# Side-chain replacements in a minibinder against a DUF86 domain-containing protein

Target, a DUF86 domain-containing protein from Fusobacteriaceae: MSRKWKLRVEDALQSIYYIQEDTKNMTYEDFEDNRLVRQAVERNLEIIGEALNRIPDDIQNKYPKIPWREIIGVRNFVIHQYFQVSQDIEWDIITNDLEGLKEGLIEIKNNELEE

Starting binder, 70 residues: SYVPSPLFVRAIKLALEKKDGEELVEMVIEAAEFEFLHNGLEEEYEEFIERFKEALKTGDKEIIKREILN

In silico complex, binder last:
């Protein structure tokens, strides 16, 4: 039986890809002004948070460079997409966290889920 | 004692780094609303706002940060 959380790693990687593609070449002002991109980003951040939350605690503890608590908790902010804090935090995560998270998830996939 | 969420701490640090004046006040208040009011912590919200208002009088972002995150 495959590990169900292996699929969650792939879900998170796919959602990171979508966010990065949707926001490449954007400034923060572009992001503020584009409601459809913000909705897509917010949905993908929720998917990432749910996926990370289903990764076992013992795996999370092996990869402390990943900001598990921050990313898992992001949905508290994305529920309120009309608040400035939500947009500022979303942009901060996009620009400062997602690439490192992607690298960490690829590491988990290679080290924990293969063979 | 209350331990603030990692995202609240991050929001406050971001506000202090990137905002000034009314924008700083607005962002800190919004973050406190998410952290306290939306979780039913009205007394904690009011206490936080009082500390923030008092710290704002100093005009010193490092003092403000210390007073509202400690």
């Amino acid at each position: 039986m495959s590990r169900k959380w292996k699929l969650r790693v792939e879900d998170a990687l796919q959602s990171i890809y979508y966010i990065q593609e949707d926001t490449k070449n954007m400034t923060y002002e572009d992001f503020e002004d584009n409601r459809l991109v913000r909705q897509a980003v917010e949905r993908n951040l929720e998917i990432i948070g749910e996926a990370l939350n289903r990764i076992p605690d013992d795996i999370q503890n092996k990869y402390p460079k990943i900001p598990w608590r921050e990313i898992i908790g992001v949905r508290n902010f994305v529920i309120h997409q009309y608040f400035q804090v939500s947009q500022d935090i979303e942009w901060d995560i996009i620009t400062n966290d997602l690439e490192g998270l992607k690298e960490g998830l690829i590491e988990i996939k290679n080290n924990e889920l293969e063979e | 004692s209350y331990v603030p969420s990692p995202l609240f701490v991050r929001a406050i640090k971001l506000a202090l780094e990137k905002k000034d004046g009314e924008e700083l006040v607005e962002m800190v208040i919004e973050a406190a609303e998410f952290e306290f009011l939306h979780n039913g912590l009205e007394e904690e919200y009011e206490e936080f706002i009082e500390r923030f208002k008092e710290a704002l009088k100093t005009g010193d972002k490092e003092i403000i940060k210390r007073e509202i995150l400690n």

The site is mostly helical and runs from target R69 to D97. It offers nonpolar side chains (V74, F77, V85, I89), acidic ones (E70, D88, D92, D97) and loop residues H80 and F83. The binder meets it mainly through its first two helices.

All structures and outcomes here are computed, not measured, and real binding may differ. Each round makes one replacement in the template, the best design so far.

## Round 1

The first replacement is F to V at position 34, in binder helix 2, where the ring rests against target F77, H80, F83 and V85. Once it is made, the predicted interaction is strengthened, and the variant becomes the template. V34 keeps target F77 and F83 and adds N76, giving up H80 and V85. A compact nonpolar group probably fits more easily beside these aromatic residues.

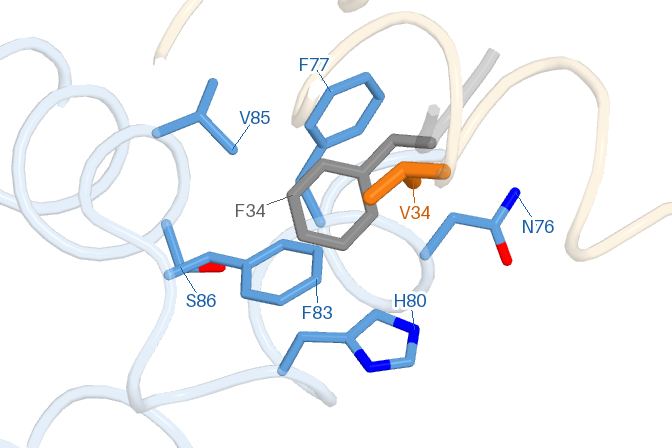
F to V at position 34, with the old side chain gray, the new one orange and target residues, including N76, F77, H80 and F83, blue. These views use one predicted model apiece and draw its polar contacts as dashes; the text follows the consensus of the predictions, so the two can differ.

## Round 2

In binder helix 1, L7 lies against target V74, F77 and I89. Under L to Q at position 7, predicted binding is far worse, and the template stays. The model finds no reliable placement for the variant. A polar amide is probably costly to bury in this hydrophobic patch.

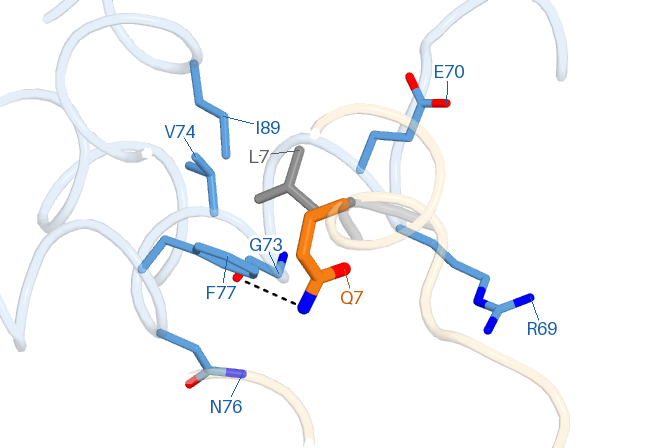
L to Q at position 7, with target V74, F77 and I89.

## Round 3

The replacement is K to Y at position 19, a binder loop residue that forms a salt bridge with target D88. This probably leaves the binder holding the target more tightly, and Y19 is carried forward.

The tyrosine both hydrogen-bonds to target D88 and packs against it, while binder K18 takes up a salt bridge with that aspartate. Binder M27 shifts from target V85 and D88 to Q84, and binder L14 leaves target I89. The gain may come from adding a ring contact while D88 keeps a charged partner.

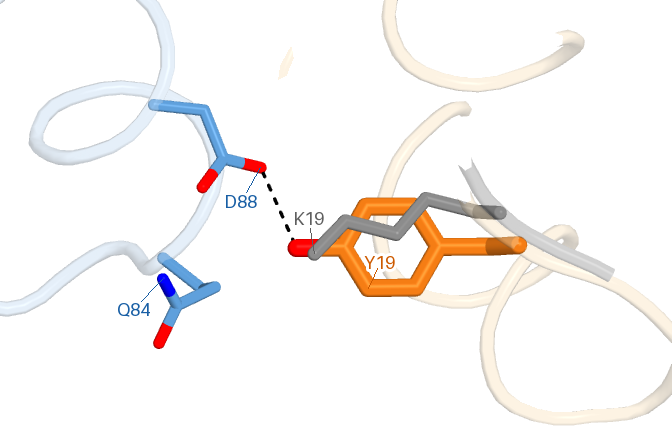
K to Y at position 19, with target Q84 and D88.

## Round 4

Binder A11, in helix 1, sits against target F77 and I89. The model indicates that A to P at position 11 greatly weakens the interface, so alanine stays. No dependable pose emerges. Proline lacks a backbone NH and probably distorts the helix that also presents binder L7 and R10.

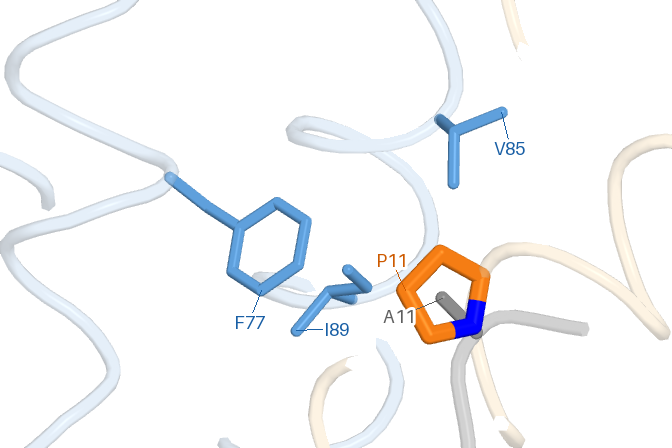
A to P at position 11, with target F77, V85 and I89.

## Round 5

The replacement is A to L at position 31, in binder helix 2, where alanine only grazes target V85. The variant gives a predicted loss of affinity and is set aside.

L31 reaches target F77 and V85, but binder A11 loses target F77, and binder E30 loses its hydrogen bond to the target Q84 backbone. Binder Y19 moves its packing from target D88 to Q84. The extra bulk seems to displace neighboring contacts.

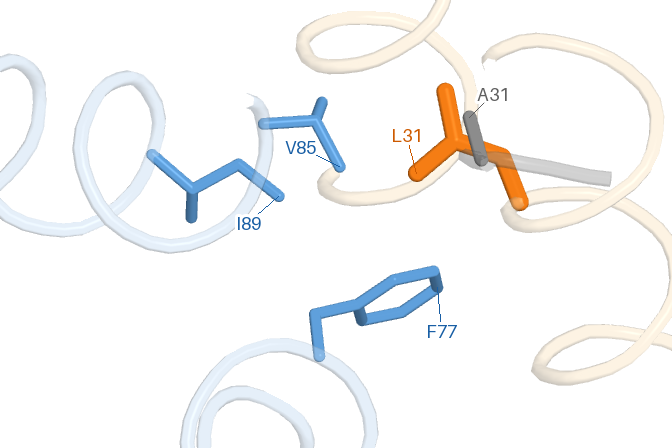
A to L at position 31, with target F77, V85 and I89.

## Round 6

In the current template, binder L7 touches target E70, V74, F77 and I89. Once L to N at position 7 is made, the predicted interaction is severely undermined, and leucine is retained.

N7 hydrogen-bonds to the backbone of target E70 and G73 and still touches E70 and F77, but loses V74 and I89. Binder A11, Y19 and V34 also shed contacts, although binder R10 gains packing on target I89 and D92. As with glutamine, a polar group appears to be a poor substitute for hydrophobic burial, even when it finds hydrogen bonds.

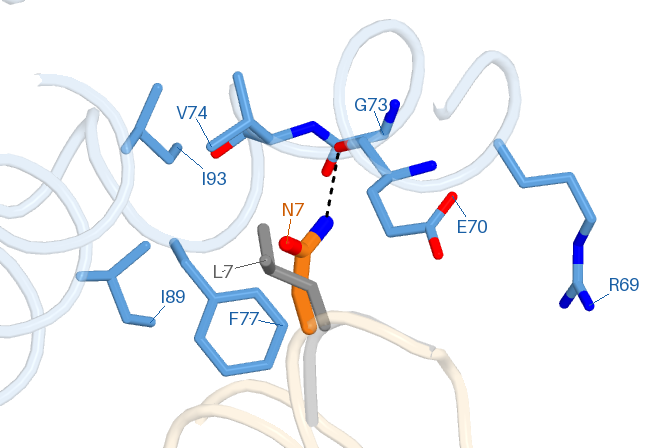
L to N at position 7, with target E70, G73, V74, F77 and I89.

## Round 7

Binder Y19 packs against target D88 and hydrogen-bonds to it. Under Y to L at position 19, binding is expected to be much worse, so the template is unchanged. The variant cannot be placed with confidence. Lysine and tyrosine can each donate a hydrogen bond to a carboxylate, and leucine's inability to do so may explain the drop.

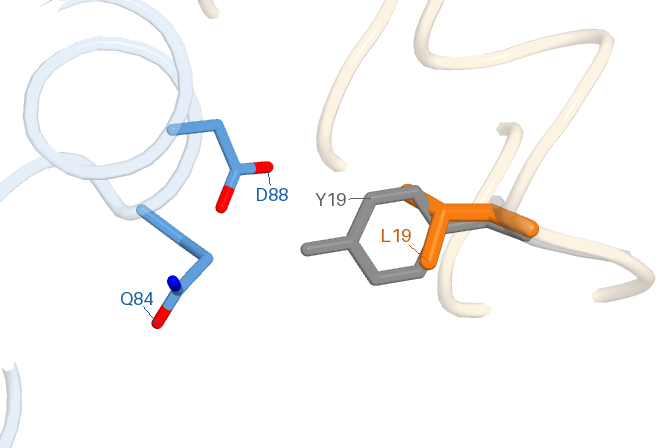
Y to L at position 19, overlaid on the template's pose, with target Q84 and D88.

## Round 8

The replacement is E to I at position 30, in binder helix 2. The glutamate lies against target F83 and V85 and hydrogen-bonds to the backbone of Q84 and V85. The change probably leaves the binder holding less tightly, and it is not kept.

I30 touches only target F83. Binder L14 regains target I89 and binder K18 hydrogen-bonds to target Y28, while binder Y19 stops packing on target D88. The likely cost is the loss of the backbone hydrogen bonds, which a hydrocarbon side chain cannot make.

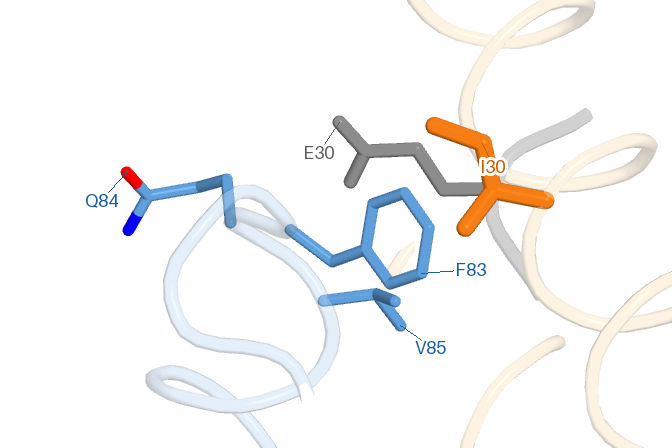
E to I at position 30, with target F83, Q84 and V85.

## Round 9

Binder V34 now contacts target N76, F77, H80 and F83. The model indicates that V to Y at position 34 sharply weakens the interface, and valine stays.

Y34 packs against target F77 and I79 and hydrogen-bonds to their backbone, but abandons N76, H80 and F83. Added contacts from binder L14 and M27 do not compensate. Since phenylalanine also fares worse than valine, this spot probably accommodates a large ring poorly.

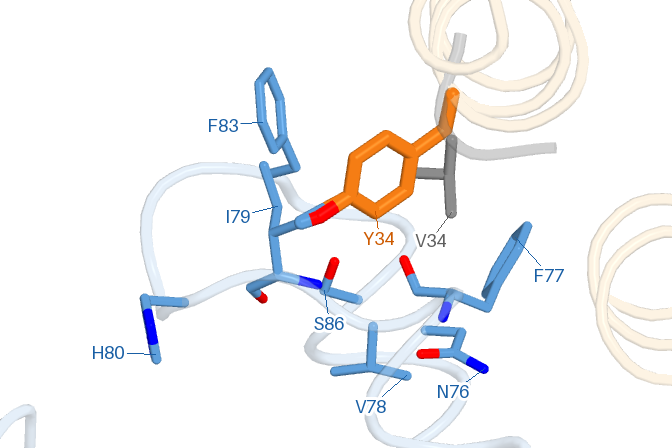
V to Y at position 34, with target N76, F77, I79, H80 and F83.

## Round 10

The replacement is E to Q at position 30, where glutamate touches target F83 and V85 and hydrogen-bonds to the Q84 and V85 backbone. The variant gives a predicted gain in affinity and becomes the template.

Q30 preserves all of these contacts, and binder M27 regains target V85. Unlike isoleucine, glutamine keeps the hydrogen bonds, and removing a negative charge may help beside an acidic target surface.

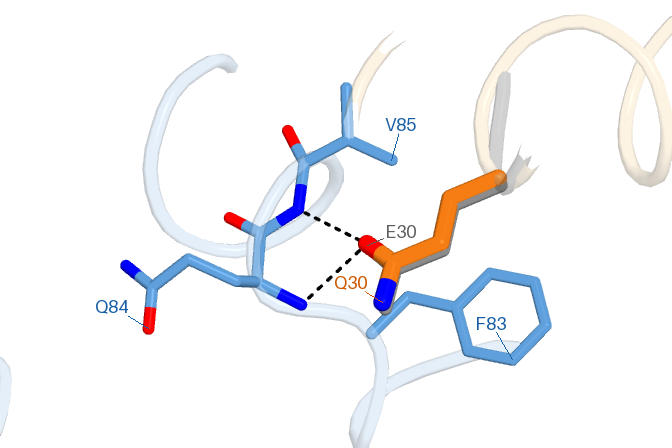
E to Q at position 30, with target F83, Q84 and V85.

## Round 11

Binder R66, in helix 4, has no persistent contact with the target. Once R to K at position 66 is made, the predicted interaction is essentially preserved, and the template stays. K66 is likewise out of contact. Binder H38 loses its packing against target F83, with little apparent consequence.

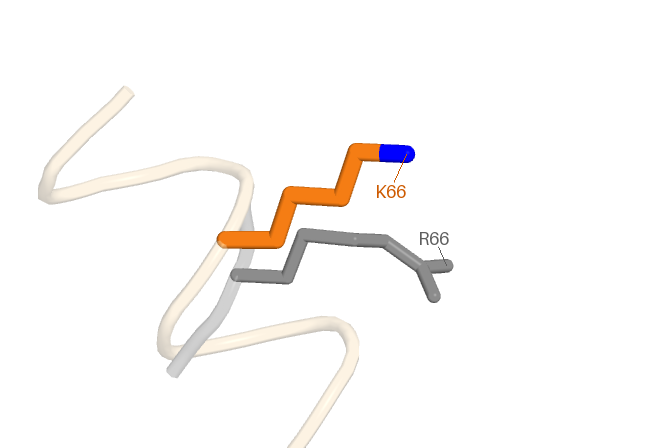
R to K at position 66, with no target residue near enough to draw.

## Round 12

Binder R10, in helix 1, forms salt bridges with target E70, D92 and D97 and lies against I89. Under R to N at position 10, predicted binding is far worse, so arginine is kept. No trustworthy pose results. Short, neutral asparagine probably can neither span these carboxylates nor offset their charge.

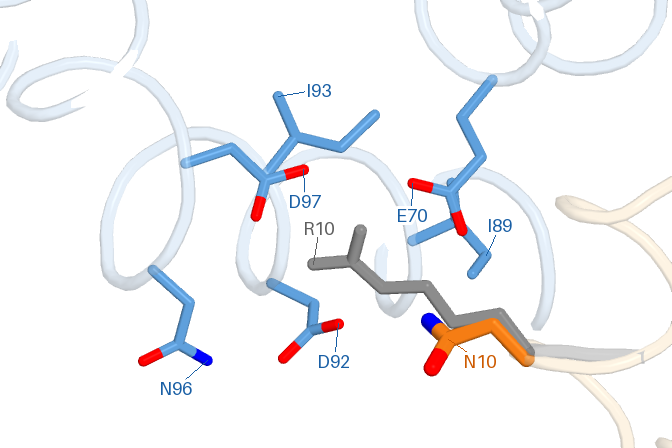
R to N at position 10, overlaid on the template's pose, with target E70, I89, D92 and D97.

## Round 13

The replacement is I to E at position 63, a residue of binder helix 4 that makes no lasting target contact. This probably leaves the binder holding about as tightly, and the template is unchanged. E63 also stays clear of the target, which likely explains why the new charge matters little.

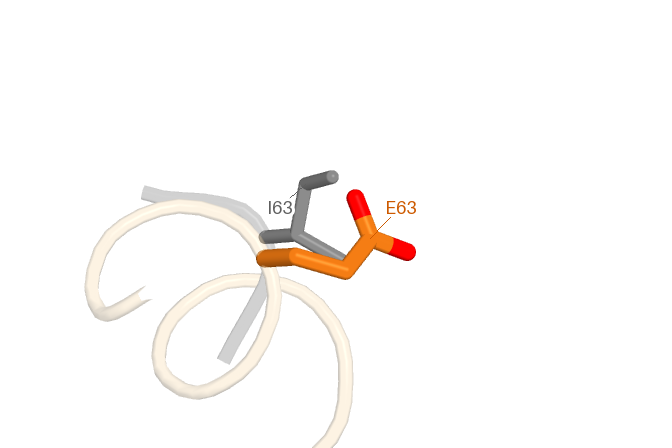
I to E at position 63, with no target residue near enough to draw.

## Round 14

Binder P6, near the start of helix 1, rests against target R69 and E70. The model indicates that P to T at position 6 weakens the interface, and proline remains. T6 keeps target E70 but loses R69. Proline may supply both a nonpolar contact and rigidity at the helix start, where it is easily tolerated.

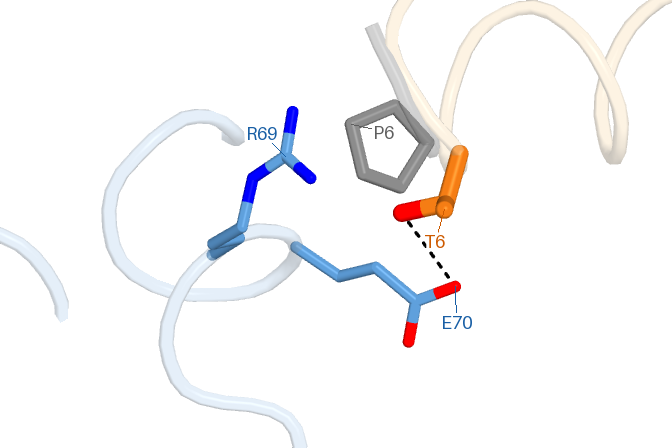
P to T at position 6, with target R69 and E70.

## Round 15

The replacement is R to G at position 10, where arginine pairs with target E70, D92 and D97 and touches I89. The variant gives a large predicted loss of affinity and is discarded. Its position on the target is uncertain. Glycine may loosen the helix, but the similar result with asparagine points to the missing long, positive side chain.

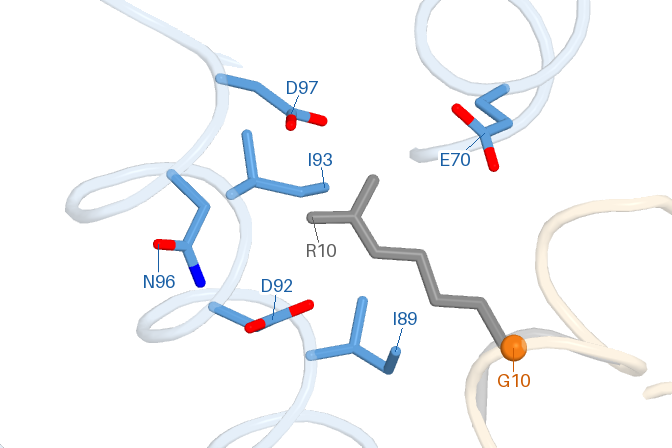
R to G at position 10, overlaid on the template's pose, with target E70, I89, D92 and D97.

## Round 16

Binder L7 contacts target E70, V74, F77 and I89. Once L to I at position 7 is made, the predicted interaction is strengthened, and I7 enters the template.

Isoleucine keeps these partners and adds target G73. Binder A31 gains target F77, while binder P6 and A11 lose target E70 and I89, respectively. Unlike the amides tried here, isoleucine keeps the patch hydrophobic, and its branching may fit the target helix more closely than leucine's.

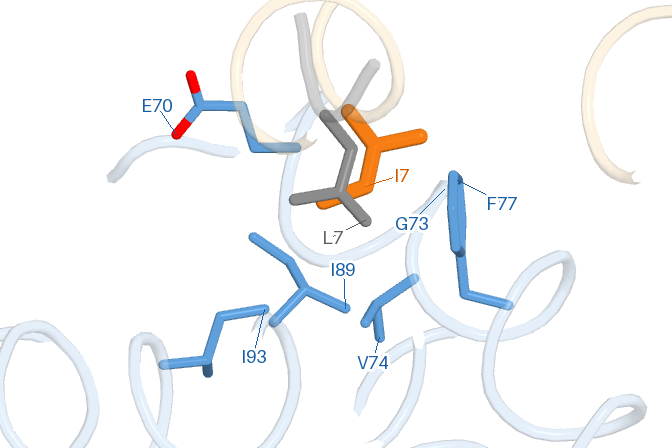
L to I at position 7, with target E70, G73, V74, F77 and I89.

## Round 17

The replacement is R to E at position 66, where the binder's arginine lies away from the target. Under this charge reversal, predicted binding is about the same, and the template stays. E66 makes no stable contact either, so the position appears too remote for its charge to matter.

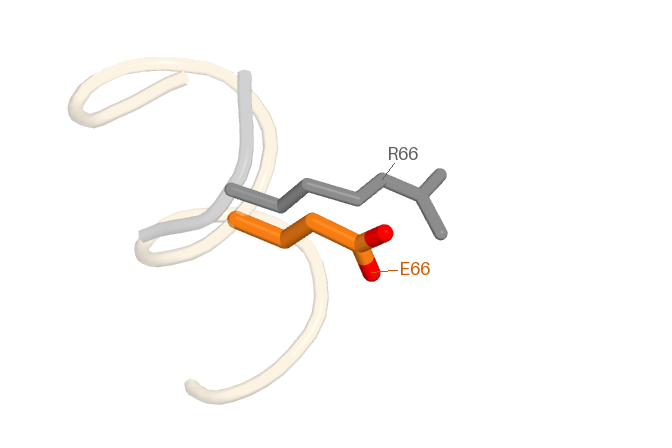
R to E at position 66, with no target residue near enough to draw.

## The resulting design and what the target favors

The best design comes from round 16 and carries I7, Y19, Q30 and V34. It is predicted to bind far better than the starting binder, with a confidently modelled interface.

Final binder: SYVPSPIFVRAIKLALEKYDGEELVEMVIQAAEVEFLHNGLEEEYEEFIERFKEALKTGDKEIIKREILN

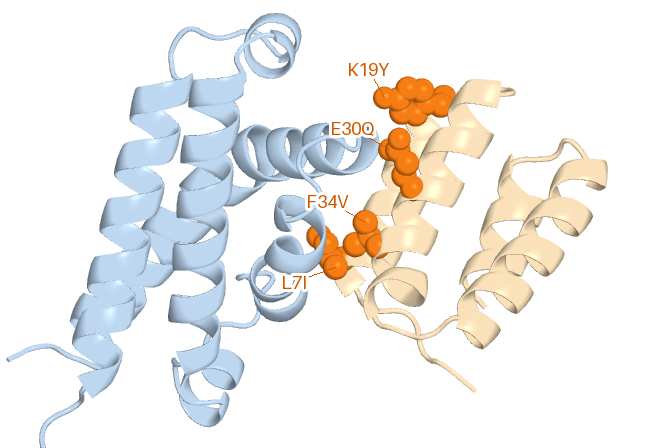
The final complex, with the target pale blue, the binder pale orange and side chains that differ from the start as orange spheres.

On binder helix 1, the predictions favor a branched hydrophobic residue at position 7, best isoleucine, against target V74, F77 and I89. They favor arginine at position 10 to pair with target E70, D92 and D97, and proline over threonine at position 6. In the binder loop, position 19 does best with tyrosine, which offers target D88 both a hydrogen bond and a ring.

On binder helix 2, they favor neutral glutamine at position 30, hydrogen-bonding to the target Q84 and V85 backbone. Small nonpolar side chains suit positions 31 and 34 beside target F77. Positions 63 and 66 in helix 4 are indifferent to the replacements tried.

The predictions disfavor polar amides at binder position 7, short neutral residues at 10, proline at 11, purely hydrocarbon side chains at 19 and 30, and added bulk at 31 and 34.